How does a small protein grip a surface that offers only scattered nonpolar side chains among glycines, acids and exposed backbone? It has to cover the greasy parts closely while leaving the polar groups with either water or a hydrogen-bonding partner. Such is the problem at this largely helical site on a putative antitoxin component of a Campylobacter toxin-antitoxin system. All structures and binding outcomes here are computed from models of the complex, and none is measured.

The target sequence, possibly one domain of the protein, is: MYNKRNLQRLELISKKIDAIQQICKIGVEKALADELRDRPAIIMHLISCNEQLQKIQDSGDIDILSIFAPSDIAGFRGIRNASAHDYEGLNLAIVQSVVSDYLPSIKQNIDKFLKNKI

The starting binder, a 64-residue miniprotein, is: MTKIERIAEEAKKHTGIALLFKIQDLVKEVKKEGGSIEEAMAILKEVVGDDEKYLSELEKMWNN

Computed backbone of the complex, before any changes:
């Protein structure tokens, strides 16, 4: 039986990915070019995803964590660390690749898991 | 062991999003030492082979 709080955390991650995908309907490159609104929103949602993943990891829920490749968990931490500013910043080419090439399958895996366990 | 060699060895331990950050480290260090995109590509190919996804990421980062 899965921890109900961790299921809510997964649902929040899926909703944050949805928000990123909605912002990027105009095109990921265009969204990231908007320094004032879309870029900050995308990055904030990615940071929020990392925050929820970290809470799941801290809870020790191995079964829920198995939804994610370990490298993707480390990658979300890398995004959060790079976005903390002041030294190198977050490379937007990496953000573009994450949104375009990694988030869709991550969301699909979360949604499939939640559908089978509700 | 050089810094570039350490970056390449560390990159072998990663895939996915985490590897993208290691590719960025490689690009930065090769540029810092006055190297070329071809030198960086040769090093990355030893890590990922001919995986075009990662090779194209290096190219994007180099030109950015």
């Amino acid at each position: 039986m899965y921890n109900k709080r961790n299921l809510q955390r997964l649902e929040l991650i899926s909703k944050k990915i949805d928000a990123i995908q909605q912002i990027c309907k105009i095109g990921v490159e265009k969204a990231l070019a908007d320094e004032l609104r879309d870029r900050p929103a995308i990055i904030m949602h990615l940071i929020s995803c990392n925050e929820q993943l970290q809470k799941i990891q801290d809870s020790g829920d191995i079964d829920i964590l198995s939804i994610f490749a370990p490298s993707d968990i480390a990658g979300f931490r890398g995004i959060r660390n790079a976005s903390a500013h002041d030294y190198e910043g977050l490379n937007l080419a990496i953000v573009q690749s994450v949104v375009s090439d990694y988030l869709p399958s991550i969301k699909q895996n979360i949604d499939k898991f939640l559908k089978n366990k509700i | 062991m050089t810094k570039i060699e350490r970056i390449a060895e560390e990159a072998k331990k990663h895939t996915g999003i985490a590897l993208l950050f290691k590719i960025q480290d490689l690009v930065k260090e090769v540029k810092k030492e006055g190297g070329s995109i071809e030198e960086a590509m040769a090093i990355l190919k030893e890590v990922v082979g001919d995986d075009e996804k990662y090779l194209s990421e290096l190219e994007k980062m180099w030109n950015n």

The binder's second helix presents Ile17, Leu20 and Phe21 to a patch that includes the target's Gly75, Gly78, Ile79, Ile94 and Val98. Its fourth helix runs alongside, presenting Lys53, Glu57 and Met61. Each variant is made from the best design so far and compared with it.

According to the structural model, F21Y decreases binding to the target. The binder's Phe21 lies against Gly78, Ile79, Leu90 and Ile94 of the target. Tyrosine adds a hydroxyl that needs room and a polar partner, and this patch may offer neither. The variant has no reliable modelled pose, so that remains an inference, and phenylalanine stays.

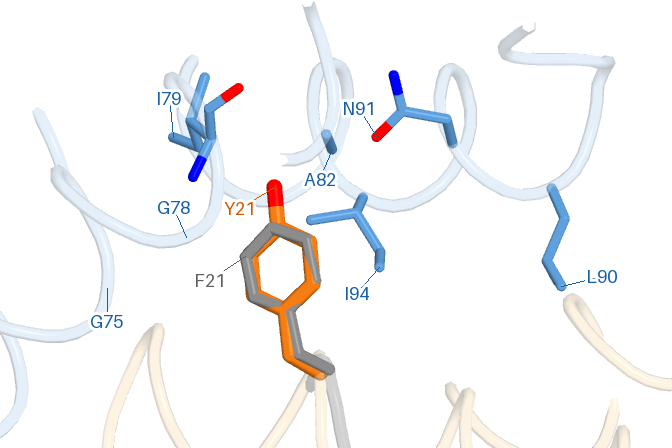
F21Y near the target's Gly78, Ile79, Leu90 and Ile94, with the old side chain gray, the new one orange and target residues blue. Each close-up shows one of several predicted models, with close polar atoms joined by dashes; the discussion ignores those that don't recur across predictions.

The binder bearing L20V is predicted to engage the target far less tightly than the best design so far. Leu20, in the second helix, rests on the target's Ile94. Valine is shorter and less suited to a helix, so it may lose both reach and local stability, though the model cannot place this variant with confidence. Leucine is kept.

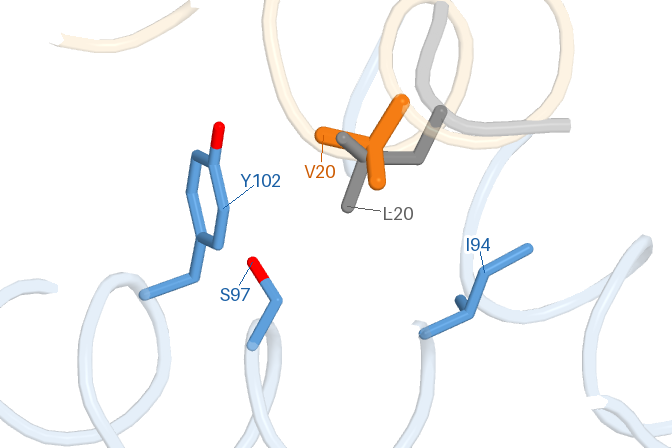
L20V beside the target's Ile94, Ser97 and Tyr102.

As a result of I17N, computed affinity falls sharply. The binder's Ile17 nestles among the target's Asp72, Gly75, Val98 and Tyr102. Asparagine would bring an amide into this mostly nonpolar setting, where shedding water is probably costly. Its actual contacts are uncertain, and the replacement is dropped.

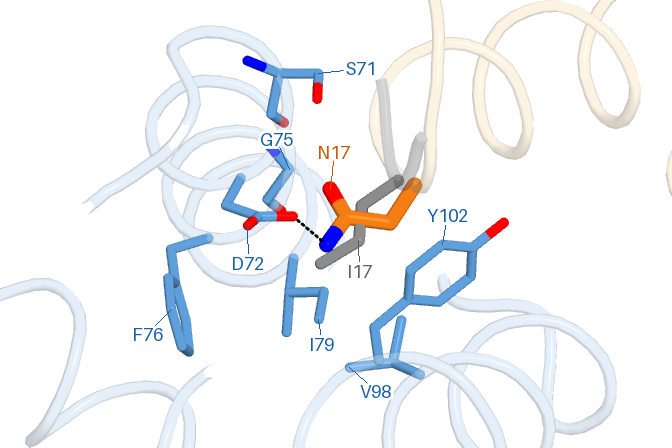
I17N among the target's Asp72, Gly75, Val98 and Tyr102.

The I17V variant is expected to engage the target less strongly than the best design so far. Valine keeps the branching and nonpolar character of isoleucine but lacks one carbon. No dependable pose emerges, yet the loss suggests that this position needs enough length to fill the space between the target's Gly75 and Val98.

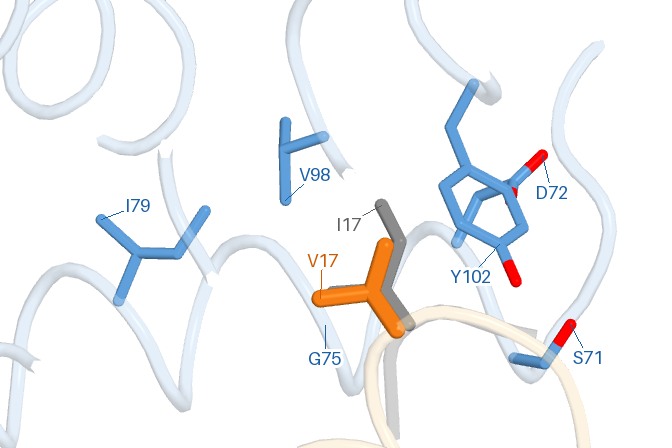
I17V near the target's Gly75, Ile79, Val98 and Tyr102.

I17S makes predicted binding weaker. Serine is small and polar, and would give up most of the surface that Ile17 lays against the target. With its placement also unresolved, contacts cannot tell us why it suffers less than asparagine. Isoleucine stays, apparently suiting the site in both size and chemistry.

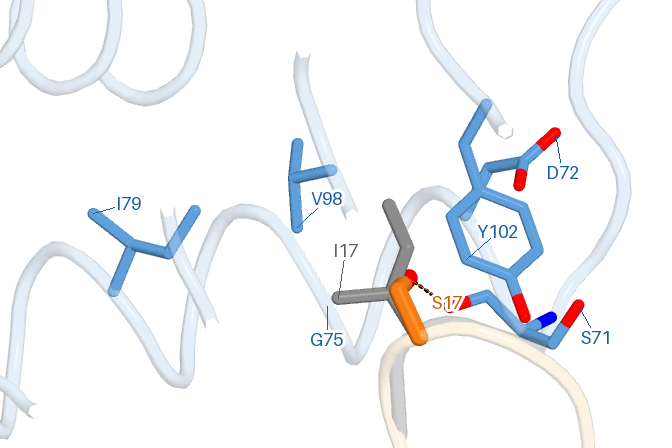
I17S with the target's Asp72, Gly75, Val98 and Tyr102.

For K28R, the affinity prediction is essentially unchanged. Lys28, farther along the binder's second helix, forms a salt bridge with Glu88 in a target loop. Arginine instead lies against that glutamate and hydrogen-bonds to its backbone. One polar interaction seems to substitute for another, and lysine is retained.

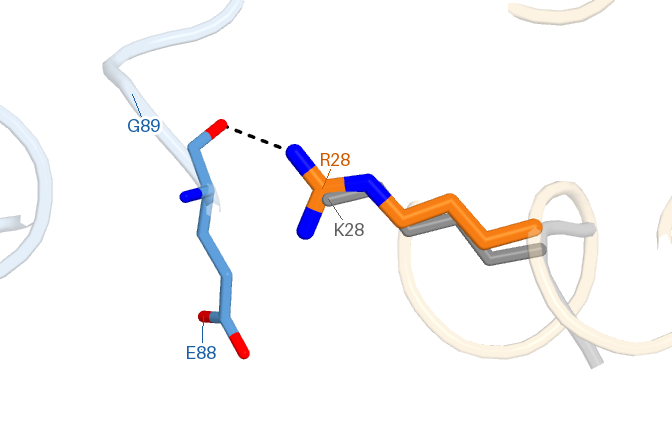
K28R beside the target's Glu88 and Gly89.

According to the model, K28I leaves binding about where it was. Isoleucine loses the salt bridge to the target's Glu88 and finds no lasting contact in its place. An exposed ion pair often contributes little, because water already solvates both charges well, and that may apply here. The replacement is not adopted.

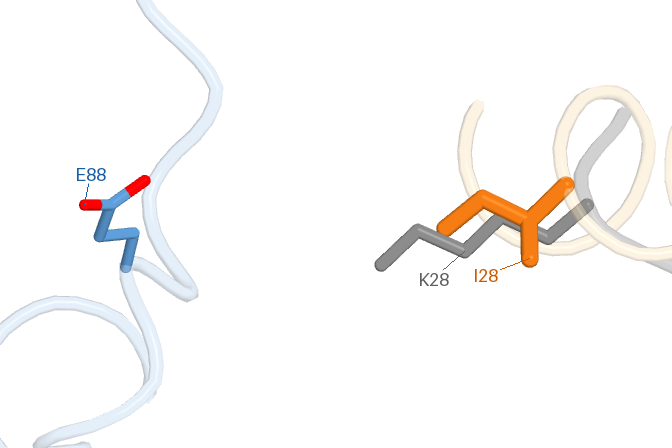
K28I opposite the target's Glu88.

The binder bearing G16Q is modelled to engage the target much less tightly than the best design so far. Gly16, in the loop before the second helix, only grazes the target's Ser71, Asp72 and Tyr102. A glutamine could crowd them, or the loop could need backbone angles that glycine reaches most easily. Without a trustworthy pose we cannot distinguish these explanations. Glycine stays.

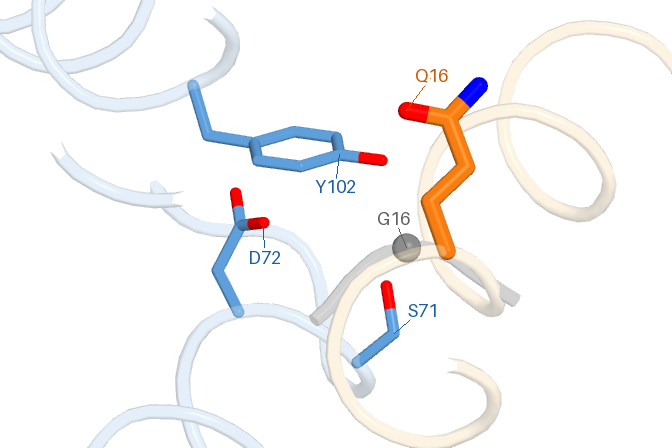
G16Q near the target's Ser71, Asp72 and Tyr102.

As a result of M61I, predicted affinity rises substantially. Met61, in the binder's fourth helix, rests on the target's Ile94. Isoleucine keeps that contact, and its backbone now hydrogen-bonds to the target's Asn91. The stiffer, more compact side chain may let the helix settle closer. Elsewhere, the binder's Ile17 leaves Asp72 and its Lys28 loses the salt bridge to Glu88, evidently at an affordable cost. This becomes the best design so far.

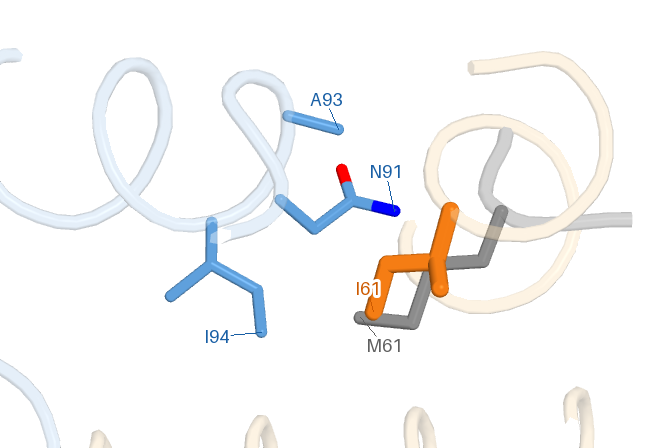
M61I with the target's Asn91, Ala93 and Ile94.

The K28I variant, now made alongside Ile61, is predicted to engage the target about as strongly as the best design so far. In this background the binder's Lys28 only brushes the target's Glu88 and Gly89, and isoleucine makes no persistent contact. There seems to be little to lose or gain, so lysine remains.

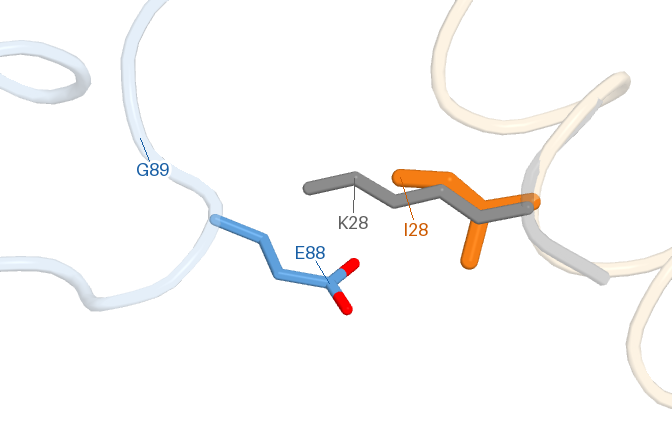
K28I across from the target's Glu88 and Gly89.

L20W makes computed binding much weaker. Tryptophan puts a large, rigid double ring where the binder's leucine meets the target's Ile94, and no convincing pose results. Since the smaller valine also fares badly, the position probably requires a particular shape as well as nonpolar surface. Leucine is kept.

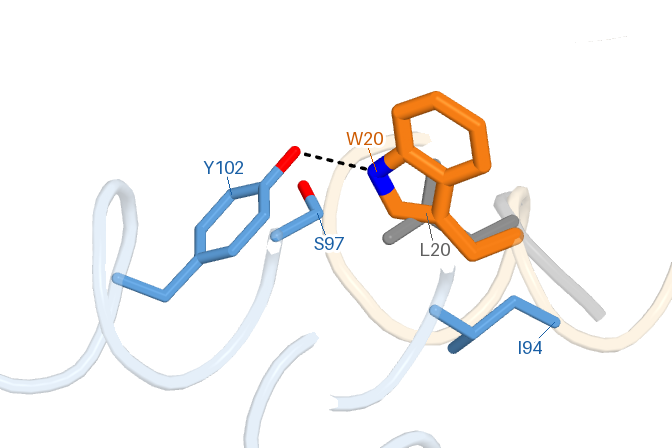
L20W near the target's Ile94, Ser97 and Tyr102.

With T15Y, the affinity estimate shows no real departure from the best design so far. Thr15, in a binder loop, hydrogen-bonds to the target's Ser71 in the starting design but by now scarcely reaches it. Tyrosine lies against that serine and bonds to it through the binder's backbone. These contacts at the rim apparently add little, and threonine stays.

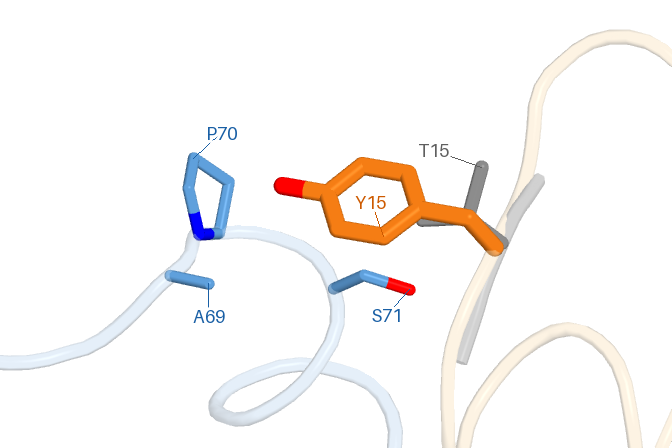
T15Y beside the target's Ala69, Pro70 and Ser71.

According to the structural model, K28R in the Ile61 background leaves binding largely unaffected. Arginine hydrogen-bonds to the backbone of the target's Glu88 and Gly89, which lysine only skims. Those bonds may merely replace bonds to water, so a new contact need not mean a better design. Lysine is again retained.

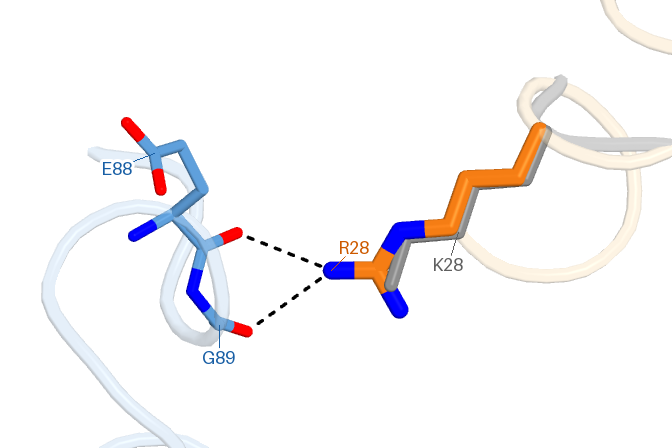
K28R with the target's Glu88 and Gly89.

The binder bearing L20R is expected to engage the target far less tightly than the best design so far. Arginine brings a long, charged side chain to the spot where leucine covers the target's Ile94, and the resulting pose is unreliable. Taken with valine and tryptophan, this points to a snug nonpolar fit that leucine supplies, and it stays.

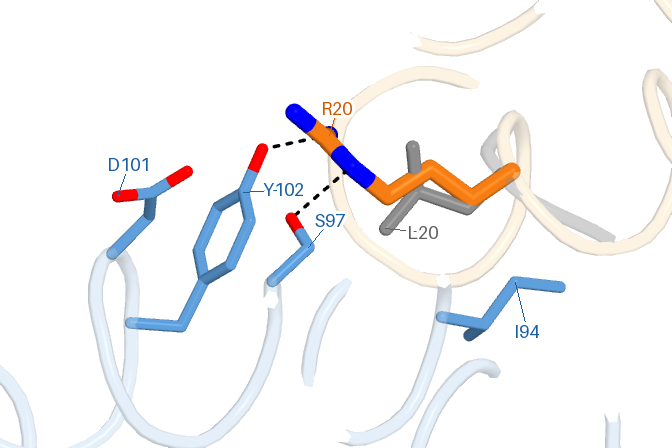
L20R near the target's Ile94, Ser97, Asp101 and Tyr102.

As a result of F21L, modelled affinity increases. Phenylalanine reaches the target's Gly78, Ile79, Leu90 and Ile94, whereas leucine sits over Gly75 and Gly78. Glycines leave a helix surface open to close approach, and the smaller side chain may let the binder take advantage of this. Consistent with that idea, the binder's Ile17 gains contact with Ile79, its Leu20 reaches Tyr102, and its Gln24 hydrogen-bonds to the backbone of Asn91. Leu21 is carried forward with Ile61.

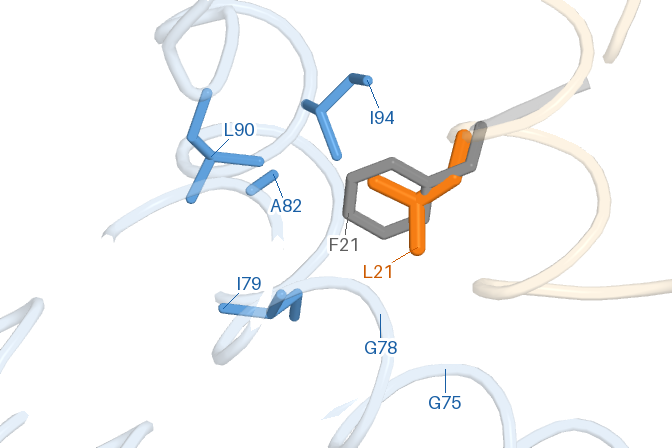
F21L with the target's Gly75, Gly78, Ile79, Leu90 and Ile94.

The Q24M variant is predicted to engage the target less strongly than the best design so far. Gln24, in the second helix, lies against the target's Asn91 and Ile94 while hydrogen-bonding to the backbone of Gly89 and Asn91. Methionine preserves the packing but loses the bonds. The binder's Lys28 also loses a hydrogen bond it now makes to the Glu88 backbone, although Leu21 picks up Ile94. The amide probably helps secure the target loop, and glutamine is kept.

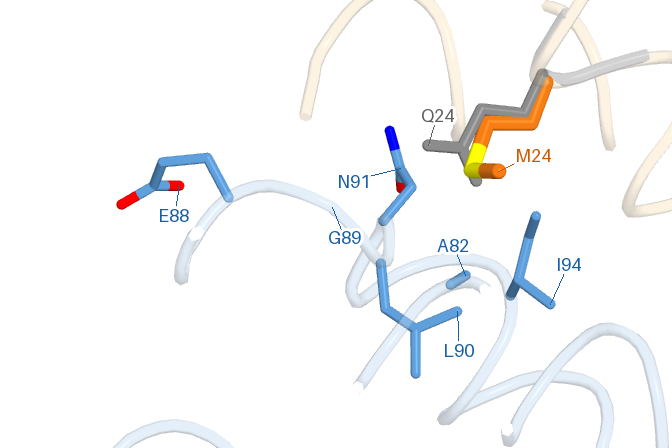
Q24M beside the target's Gly89, Asn91 and Ile94.

K53Y makes predicted binding stronger. Lys53, in the binder's fourth helix, leans on the target's Tyr102. Tyrosine packs against both Asp101 and Tyr102 and hydrogen-bonds to them, while the binder's Leu21 gains contact with Ile94. One might expect lysine to suit a neighboring aspartate, but it forms no salt bridge here. A ring with a hydroxyl seems a better match for this partly aromatic, partly polar surface, and Tyr53 joins the best design so far.

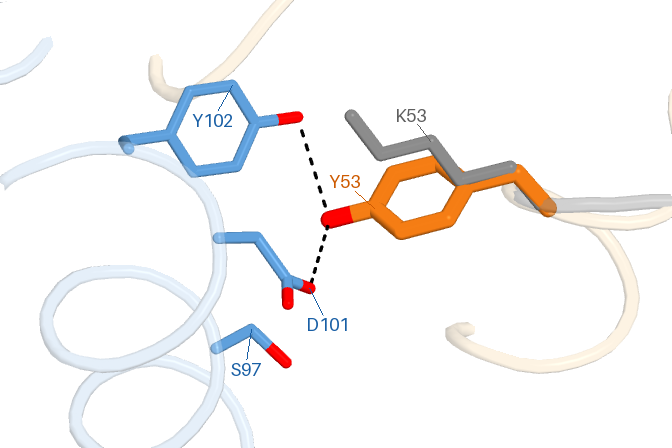
K53Y with the target's Ser97, Asp101 and Tyr102.

For L21N, the affinity prediction declines from the best design so far. The binder's Leu21 now covers the target's Gly75, Gly78 and Ile94. Asparagine stays on Gly78 and hydrogen-bonds to the Gly75 backbone, but gives up Ile94. The binder's Ala18 gains contact with Ser71, while its Gln24 and Lys28 lose their bonds to the backbone of Asn91 and Glu88, respectively. The new bond apparently cannot repay these losses. Leucine stays, and the results with both tyrosine and asparagine suggest that polar groups fit poorly here.

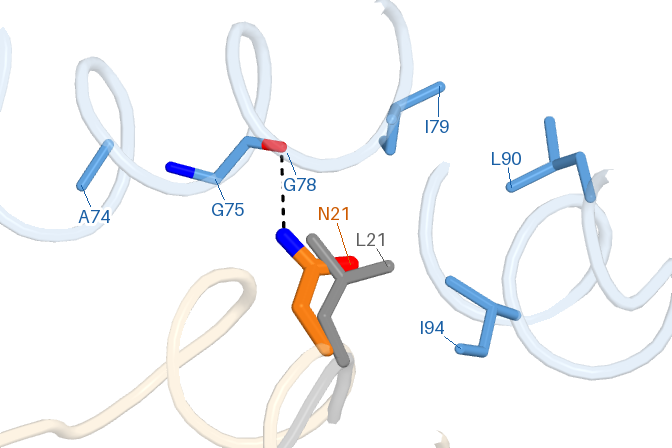
L21N near the target's Gly75, Gly78 and Ile94.

According to the structural model, E57D decreases binding. Either acid at this fourth-helix position hydrogen-bonds to the target's Ser97 and sits near the like charge of Asp101, so local contacts do not explain the difference. Farther away, the binder's Ala18 loses contact with Ala74 and its Asn64 with Ala93. The shorter aspartate may shift the binder as it holds on to the serine, or it may destabilize the helix. Glutamate is retained.

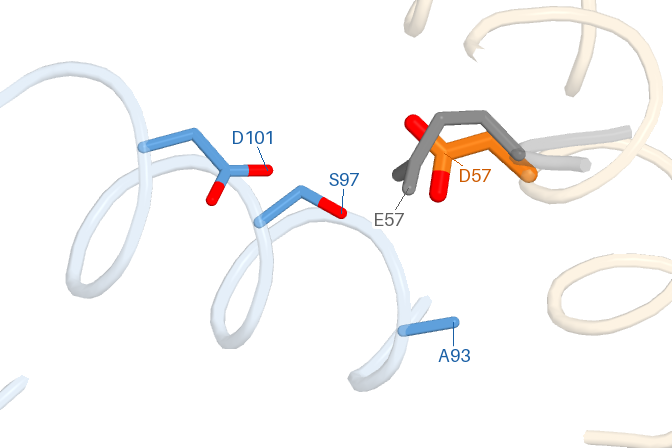
E57D with the target's Ala93, Ser97 and Asp101.

The best design overall combines M61I, F21L and K53Y. It is predicted to bind far better than the starting design, and its interface is modelled with confidence.

Its sequence is: MTKIERIAEEAKKHTGIALLLKIQDLVKEVKKEGGSIEEAMAILKEVVGDDEYYLSELEKIWNN

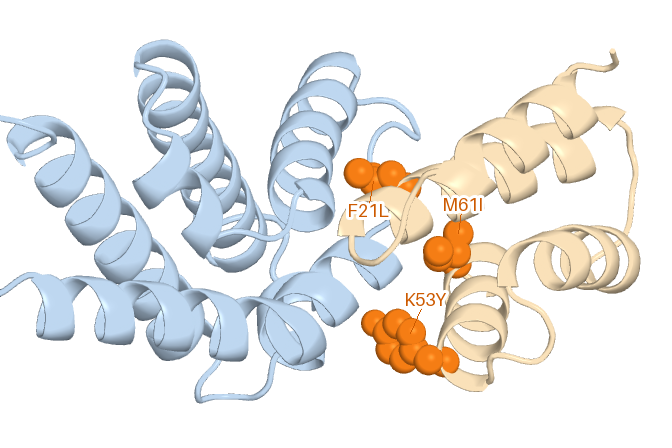
The whole final complex, with the target pale blue, the binder pale orange and the side chains that differ from the start as orange spheres.

The predictions favor a core of medium-sized aliphatic side chains on the binder. Ile17 meets the target's Gly75, Ile79, Val98 and Tyr102, and Leu21 covers Gly75 and Gly78. Leu20, Leu21 and Ile61 converge on the target's Ile94, with the backbone of Ile61 also bonding to Asn91.

Around that core, the models prefer polar groups that combine hydrogen bonding with a good fit. The binder needs an amide at position 24 for the backbone of the target's Gly89 and Asn91, a tyrosine at 53 for Asp101 and Tyr102, and glutamate in preference to aspartate at 57 for Ser97. Binder positions 15 and 28 tolerate the replacements tried, and added contacts there bring no clear predicted gain.

On the same evidence, avoid giving Gly16 a side chain like glutamine's, shortening Ile17 or Leu20, putting bulk or charge at position 20, keeping an aromatic ring at 21, or introducing polar groups at 17 or 21.